# Binding the surface of a GNAT acetyltransferase

The surface covered by this 89-residue minibinder belongs to a GNAT-family acetyltransferase from Lactobacillaceae. It combines helices bearing aromatic residues and arginines, strands of mixed polarity, and loops that place hydrophobic side chains beside charged ones.

Target sequence: MTAKVKVIEATANSDFDAIRQVYYVTWQDAYHGLISDDFLAHLSPASWHPERRWQDTLLAVDDKDKIVGVCSFGPARLPDFNGWGELYSIYVLPQFQHTGVGAVMMTRALQRLHEKLDQFYIRVLDNNVSAQKFYQHFGFSVTDQIMEDTTKFGTIRERVMVKQDP

Starting binder: MAASIKRYFGEFTLEEIAEMFRKAAEDPEEYDKFVLDLPGFFGSRKYLAKHYLTEEERERAKEENGGDEEKTKRELFRLIAEKIEKELQ

Here is the predicted structure of the unmutated complex.
Amino acid sequence: MTAKVKVIEATANSDFDAIRQVYYVTWQDAYHGLISDDFLAHLSPASWHPERRWQDTLLAVDDKDKIVGVCSFGPARLPDFNGWGELYSIYVLPQFQHTGVGAVMMTRALQRLHEKLDQFYIRVLDNNVSAQKFYQHFGFSVTDQIMEDTTKFGTIRERVMVKQDP
Amino acid sequence: MAASIKRYFGEFTLEEIAEMFRKAAEDPEEYDKFVLDLPGFFGSRKYLAKHYLTEEERERAKEENGGDEEKTKRELFRLIAEKIEKELQ
């Protein structure tokens, strides 16, 4: 590992503007070519509300305490998965990608979820092969469940992936 | 219903969720903007209608709007808002 990063829990006093910036920057970078340019152009850091979800949020911080990653998780939001855990999102700033930061956050999030639950799912863009391979590495399996919405900026198609840890 | 939809939109109050669906009934793109504020990817409007409206309600909305996809979509959003608002009483 070339960069020293630690994973901490968010608090009510975390720098939520910095967290919004992580979401915004990673969306512009990660979803270019996967989501339409018009959709991405409608986003701003204000599109995210991390202060409303800090209680189940992990932050990756560098050696200067700059927030460089975010992972949100918690109880299942989809009715079909009531009683399951869900990985809501995991994002790492581009310069820290492929350095192991995402894996550290994922491991910690799964440990936290596994304290209470043993079944987990995540929604991922169906065309995001890279993210799907990442989740498969952590034991998630692709399912045939698809969620699709058509917006004026294009169609967004998500696939459900599941992990069951007896 | 209220607990389930509250879990789906967990960072929002039931009042905020009802308002979102009311705005979406007037302009479906308002729903897209509101859902963009979620850390996960979007709630499928078809998925939400399937789980929070009966098959009869969905089919009636489609028939009453002559199969018009946009008019049907707005009616489905209005029906969801009404159900949430009844539970807030």

All structures and binding outcomes here are computed, and none is measured. Each variant is made from, and compared with, the best design so far, called the template.

## The central loop and its neighbours

The predicted result of F41G, F42I and S44W is an improvement. Glycine gives up the packing of binder F41 against target R123, while I42 keeps a backbone hydrogen bond to that arginine and trades target F39 for W27. Binder W44 finds no lasting partner. A more flexible loop may help, although no change is tested alone. This variant becomes the template.

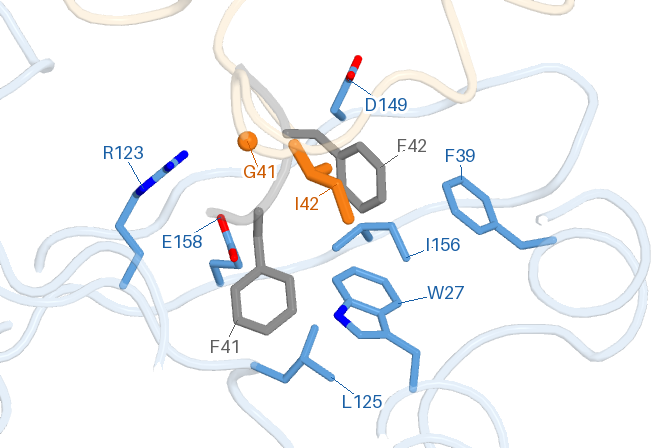
F42I and F41G near target W27, F39, R123 and I156, with old side chains gray, new ones orange and target residues blue. The close-ups each come from a single predicted structure, whose polar contacts are dashed; the discussion ignores those that don't recur across predictions.

With F9Y, F12V and L36I, binding is expected to decrease. Binder Y9 reaches target R77, but the smaller V12 largely withdraws from target H49 and R52, and I36 loses target L43. The binder shifts, and its R7 and Y8 lose backbone hydrogen bonds to target R53. These losses plausibly outweigh the gains.

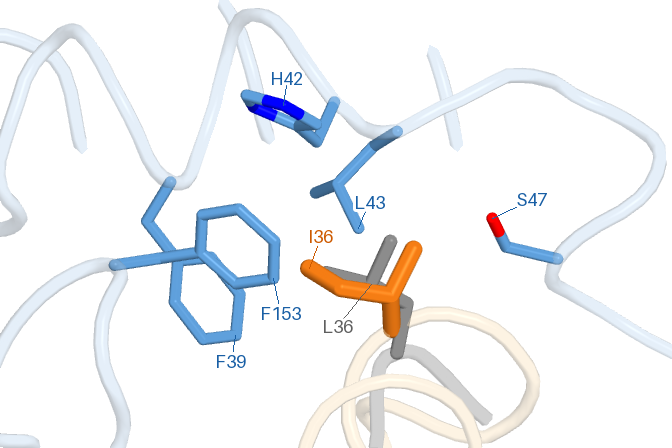
L36I beside target F39, H42, L43 and F153.

Once P39A and G40H are introduced, the binder is predicted to hold more tightly. Binder A39 retains the contact with target H49, adds W48 and forms a backbone hydrogen bond with S47. Binder H40 gains a backbone hydrogen bond to target R77. Removing proline frees an amide and may let this helix end settle better. Both changes are carried forward.

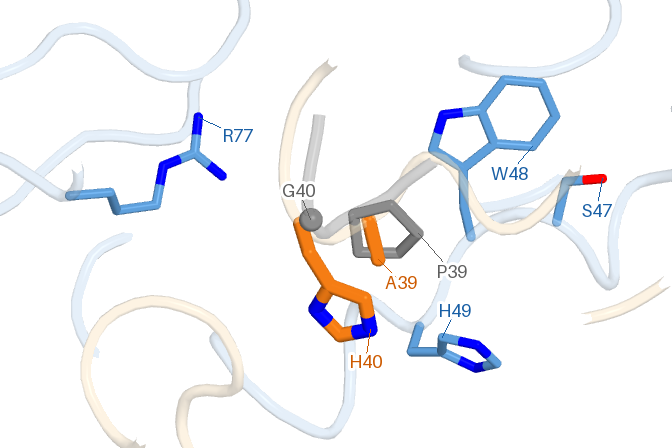
P39A and G40H with target S47, W48, H49 and R77.

The reversions A39P and I42F are expected to weaken the complex. Proline loses all of alanine's contacts, while binder F42 gains target F39 but gives up E158 and the backbone bond to R123. Lost backbone bonding is a reasonable explanation, though the two changes cannot be separated here.

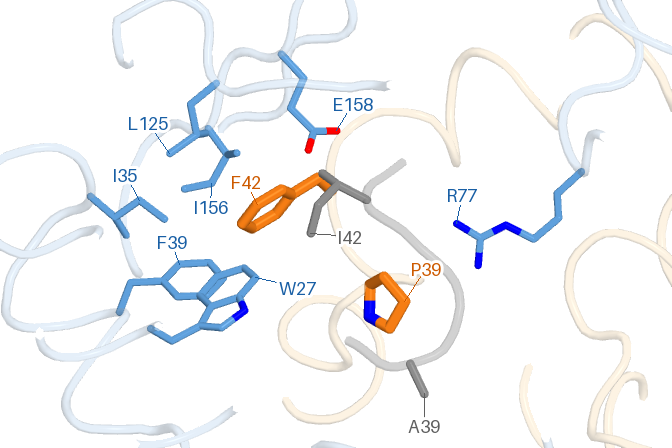
I42F and A39P near target W27, F39, I156 and E158.

The complex bearing I42F, W44S and L76F is predicted to be far tighter. The small binder S44 rests against target D149, whereas F42 only grazes target R77 and R123, and position 76 remains without a stable target contact. These local contacts hardly explain so large a gain.

The binder also repositions. Its E11 gains a salt bridge to target R53, its A39 now lies against target F39 and I156, and its H40 sits among target W27, F39, L43, S47 and W48. The benefit may come from this new fit, and all three changes enter the template.

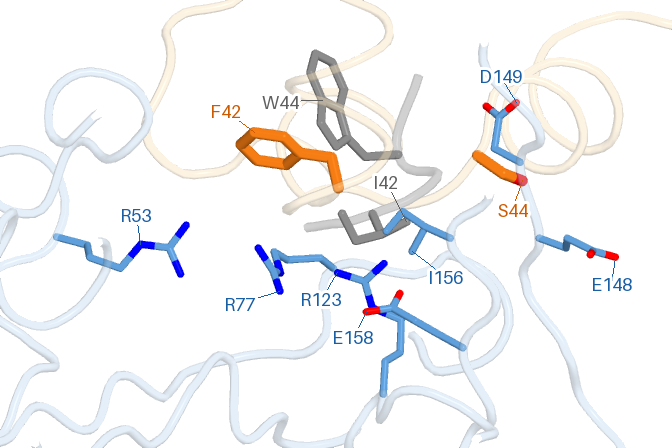
I42F and W44S with target R77, R123, D149 and I156.

## The aromatic patch and the charges around it

When A39W and G43Q are tried, modelled binding drops sharply. Binder W39 leaves target F39 and I156 for a site that includes Y23, W48 and H49, while binder Q43 hydrogen-bonds to the target backbone at M147, D149 and I156. In the shifted pose, binder H40 loses target W27 and F39. The larger side chains seem to win their contacts at the expense of a better arrangement.

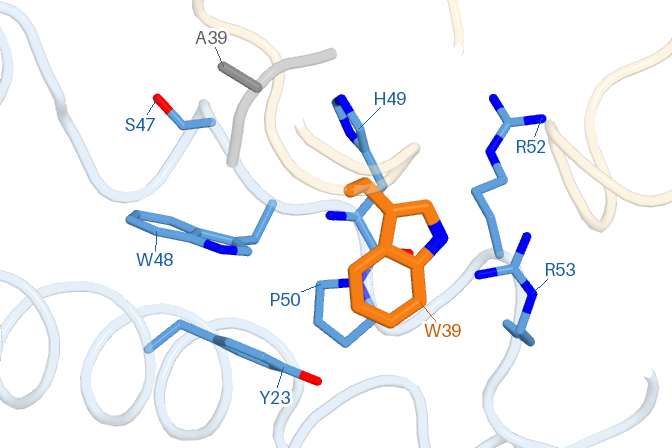
A39W near target Y23, W48, H49 and R53, with the old binder laid onto the new pose.

Y8L, L36V and R45P amount to a large predicted setback. Proline still touches target D149 but loses arginine's salt bridge there, along with the hydrogen bonds to D149 and T150. Binder L8 exchanges target P79 for R77, and binder V36 exchanges target H42 for L43. The broken polar network is a likely contributor.

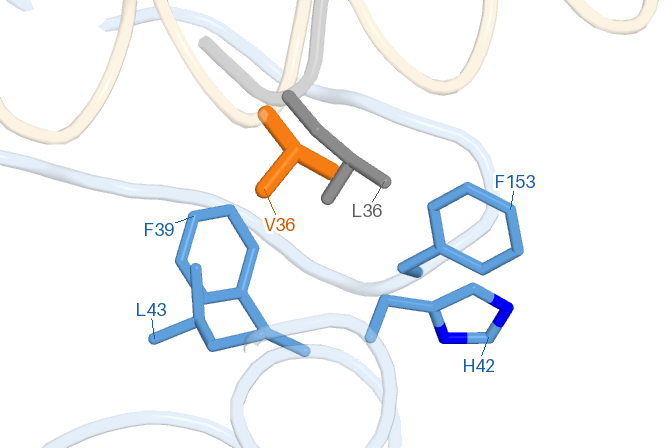
L36V among target F39, H42, L43 and F153.

For the V35T, S44Q and R45N variant, affinity is expected to fall below the template's. Binder N45 keeps the backbone bond to target D149, but its short, neutral side chain supplies neither the salt bridge nor the bond to T150. Binder T35 loosens from target T151, and Q44 moves from target D149 to M147. The result again suggests that pairing with the aspartate matters.

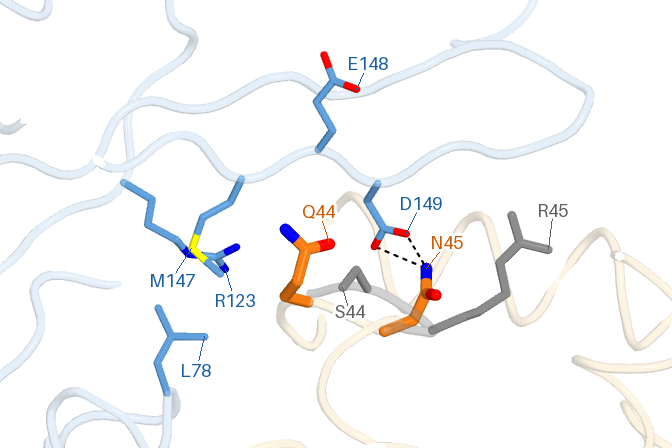
R45N and S44Q beside target M147, E148 and D149, with the old binder superimposed on the new pose.

With E16Y, D32Y and H40Q in place, the design becomes a much weaker binder in the prediction. The tyrosines remove salt bridges to target R52 and K152, although binder Y32 finds aromatic partners. Binder Q40 lies against target R77, away from the pocket that histidine occupies, and the pose shifts. Lost charge pairing and lost pocket packing could each contribute.

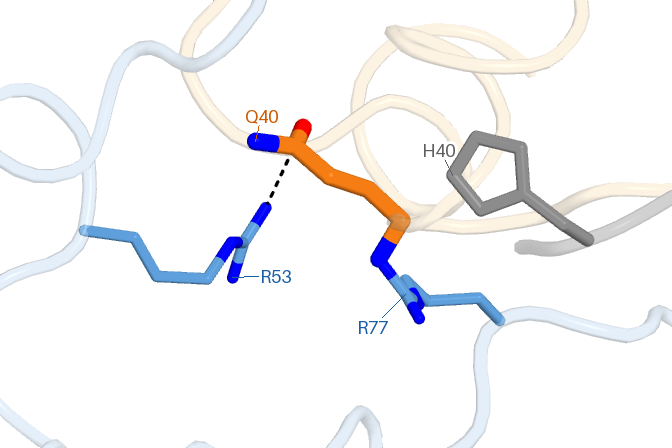
H40Q with target R53 and R77, the old binder overlaid on the new pose.

## The target's strands, proline loop and pocket

R7K, R45L and Y47N are expected to loosen the complex. Binder K7 preserves the hydrogen bond to target N82, but L45 retains only the backbone bond to target D149. In the template, binder Y47 spans target L78, P79, D80 and M147 and hydrogen-bonds to D80. Asparagine makes only glancing contact, probably because it lacks the ring's reach and surface.

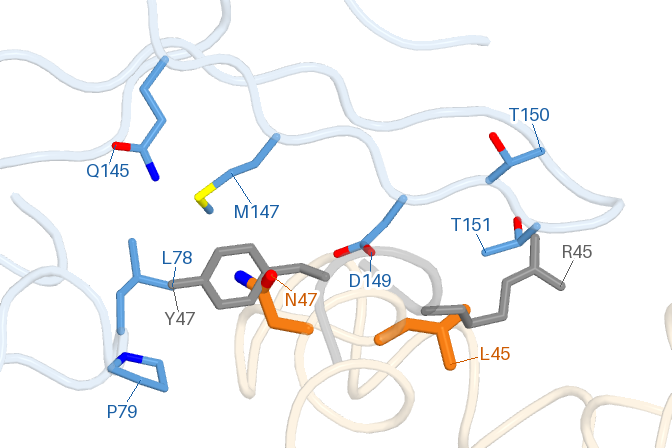
Y47N and R45L near target L78, P79, M147 and D149.

The complex formed with L36I, H40F and H51Q is computed to be far looser. Binder I36 and Q51 keep the same partners as before. Binder F40 stays against target W27, F39 and L43, but exchanges S47 and W48 for I35 and I156. Elsewhere, binder E11 loses its salt bridge to target R53. The pocket may prefer a smaller, more polar ring, though the accompanying changes leave this uncertain.

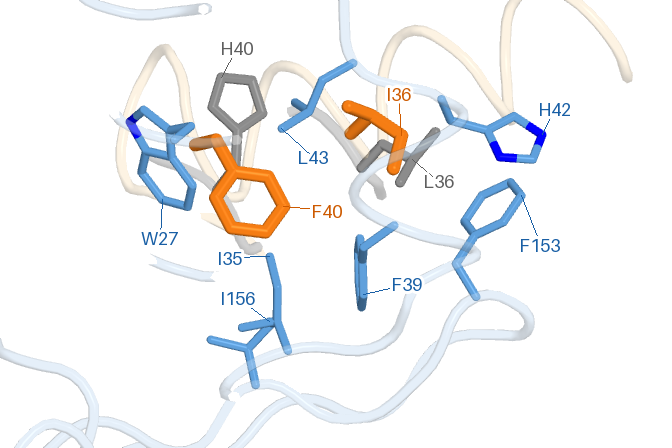
H40F and L36I among target W27, I35, F39, L43 and F153.

On trying G41N, F42I and S44F, predicted binding falls steeply. Binder G41 makes a backbone hydrogen bond to target R123, whereas asparagine bonds to target S47 and R77. Binder position 42 stays marginal, and F44 moves from target D149 to M147. Binder Y8 also loses target L78 and P79. Small residues at 41 and 44 may be what lets the loop fit.

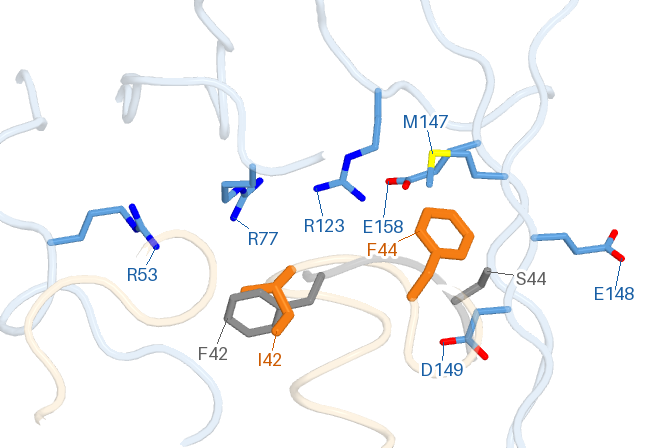
S44F and F42I with target R77, R123, M147 and D149.

The computed verdict on V35L and R45F is a setback. Binder L35 only brushes target T151, where valine sits closely. Binder F45 keeps the backbone bond to target D149 but loses the salt bridge and the bond to T150. Aromatic bulk appears to be no substitute for arginine's charge and hydrogen-bond donors.

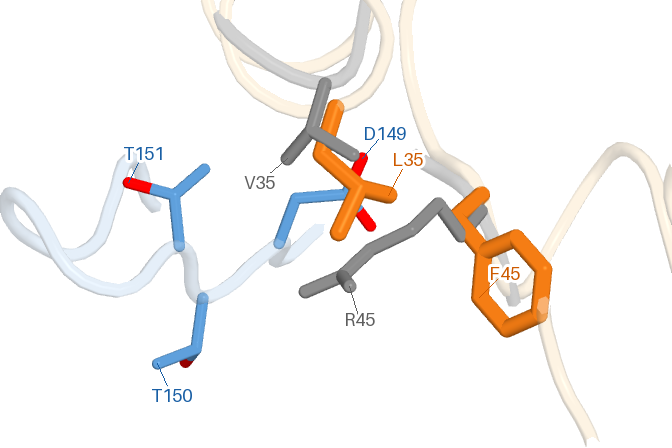
R45F and V35L beside target D149, T150 and T151.

Given S4T, S44N and Y47E, binding is expected to decline. Binder E47 gains a salt bridge to target R123 and keeps L78, but abandons P79, D80 and M147. Binder N44 makes only slight contacts, and position 4 is peripheral with either residue. A new charge pair apparently cannot repay the lost packing and hydrogen bonds.

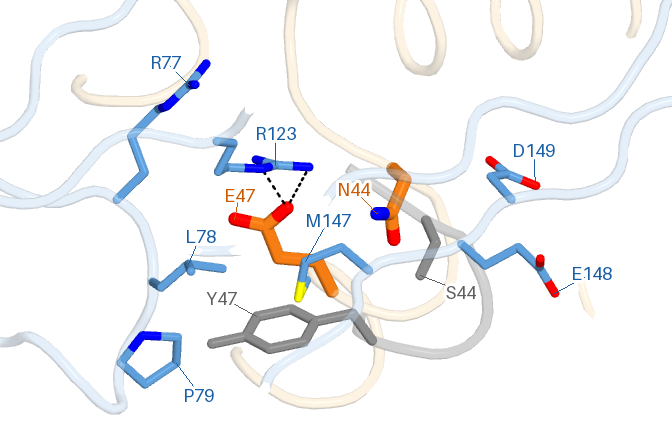
Y47E and S44N near target L78, P79, R123 and D149.

## The interface rim and the hydrophobic contacts

Introducing R7T and F42E gives a binder predicted to be far weaker. The short threonine loses the hydrogen bond to target N82, and binder E42 brings a negative charge close to target D149. The pose shifts, with binder A39 leaving target I156. Repulsion between the carboxylates is a plausible cause, alongside the lost bond.

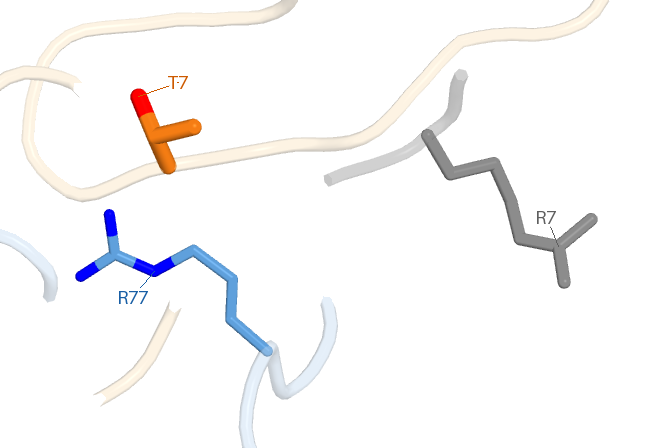
R7T beside target R77, with the old binder laid onto the new pose.

L36I, A39I and Y52F are expected to leave binding about unchanged. Binder I36 keeps target F39, H42 and F153, while binder I39 keeps target F39 and I156 and adds D149. Binder F52 eases away from target P79. These changes largely preserve the hydrophobic contacts, which may explain the tolerance, and the template is retained.

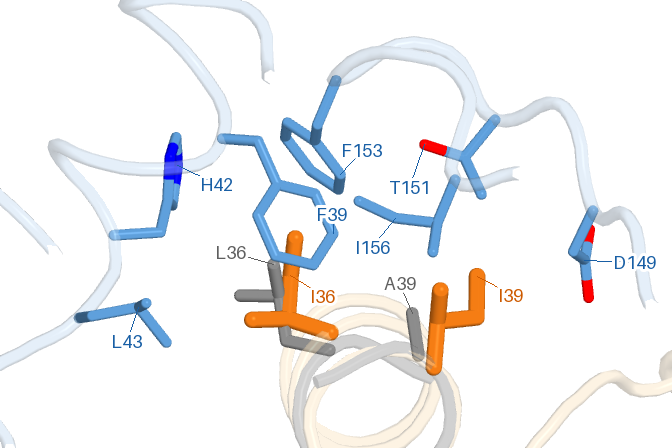
L36I and A39I with target F39, H42, D149, F153 and I156.

## What the surface asks of a binder

The best design is the template established by I42F, W44S and L76F. It differs from the start by P39A, G40H, F41G and L76F, and is predicted to bind far better, with a confidently modelled interface.

Final binder: MAASIKRYFGEFTLEEIAEMFRKAAEDPEEYDKFVLDLAHGFGSRKYLAKHYLTEEERERAKEENGGDEEKTKREFFRLIAEKIEKELQ

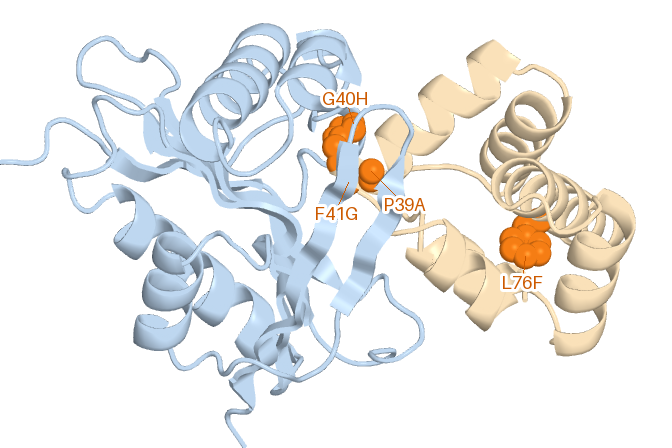
The final complex, with the target pale blue, the binder pale orange and side chains that differ from the start as orange spheres.

Because the changes come in groups, preferences at single positions are inferences. At the aromatic patch, the predictions favor histidine at binder position 40, in the pocket around target W27, F39 and W48. They favor aliphatic residues beside it: leucine at 36 and alanine at 39, with isoleucines tolerated in one combination. In the binder's central loop they favor small residues, G41 against target R123 and S44 against target D149.

Around this centre, the predictions favor complementary charges, pairing binder R45 with target D149, E11 with R53, E16 with R52 and D32 with K152. They also favor binder Y47 across target L78, P79 and D80, supported by binder Y8, and a long hydrogen-bond donor at binder position 7 for target N82. Binder F76 belongs to the best design, but no target contact explains its role.

The predictions disfavor variants with proline or tryptophan at binder position 39, glutamine or phenylalanine at 40, an acid at 42, an uncharged residue at 45, or a polar residue without a ring at 47. On this surface, new contacts often fail to make up for those they displace.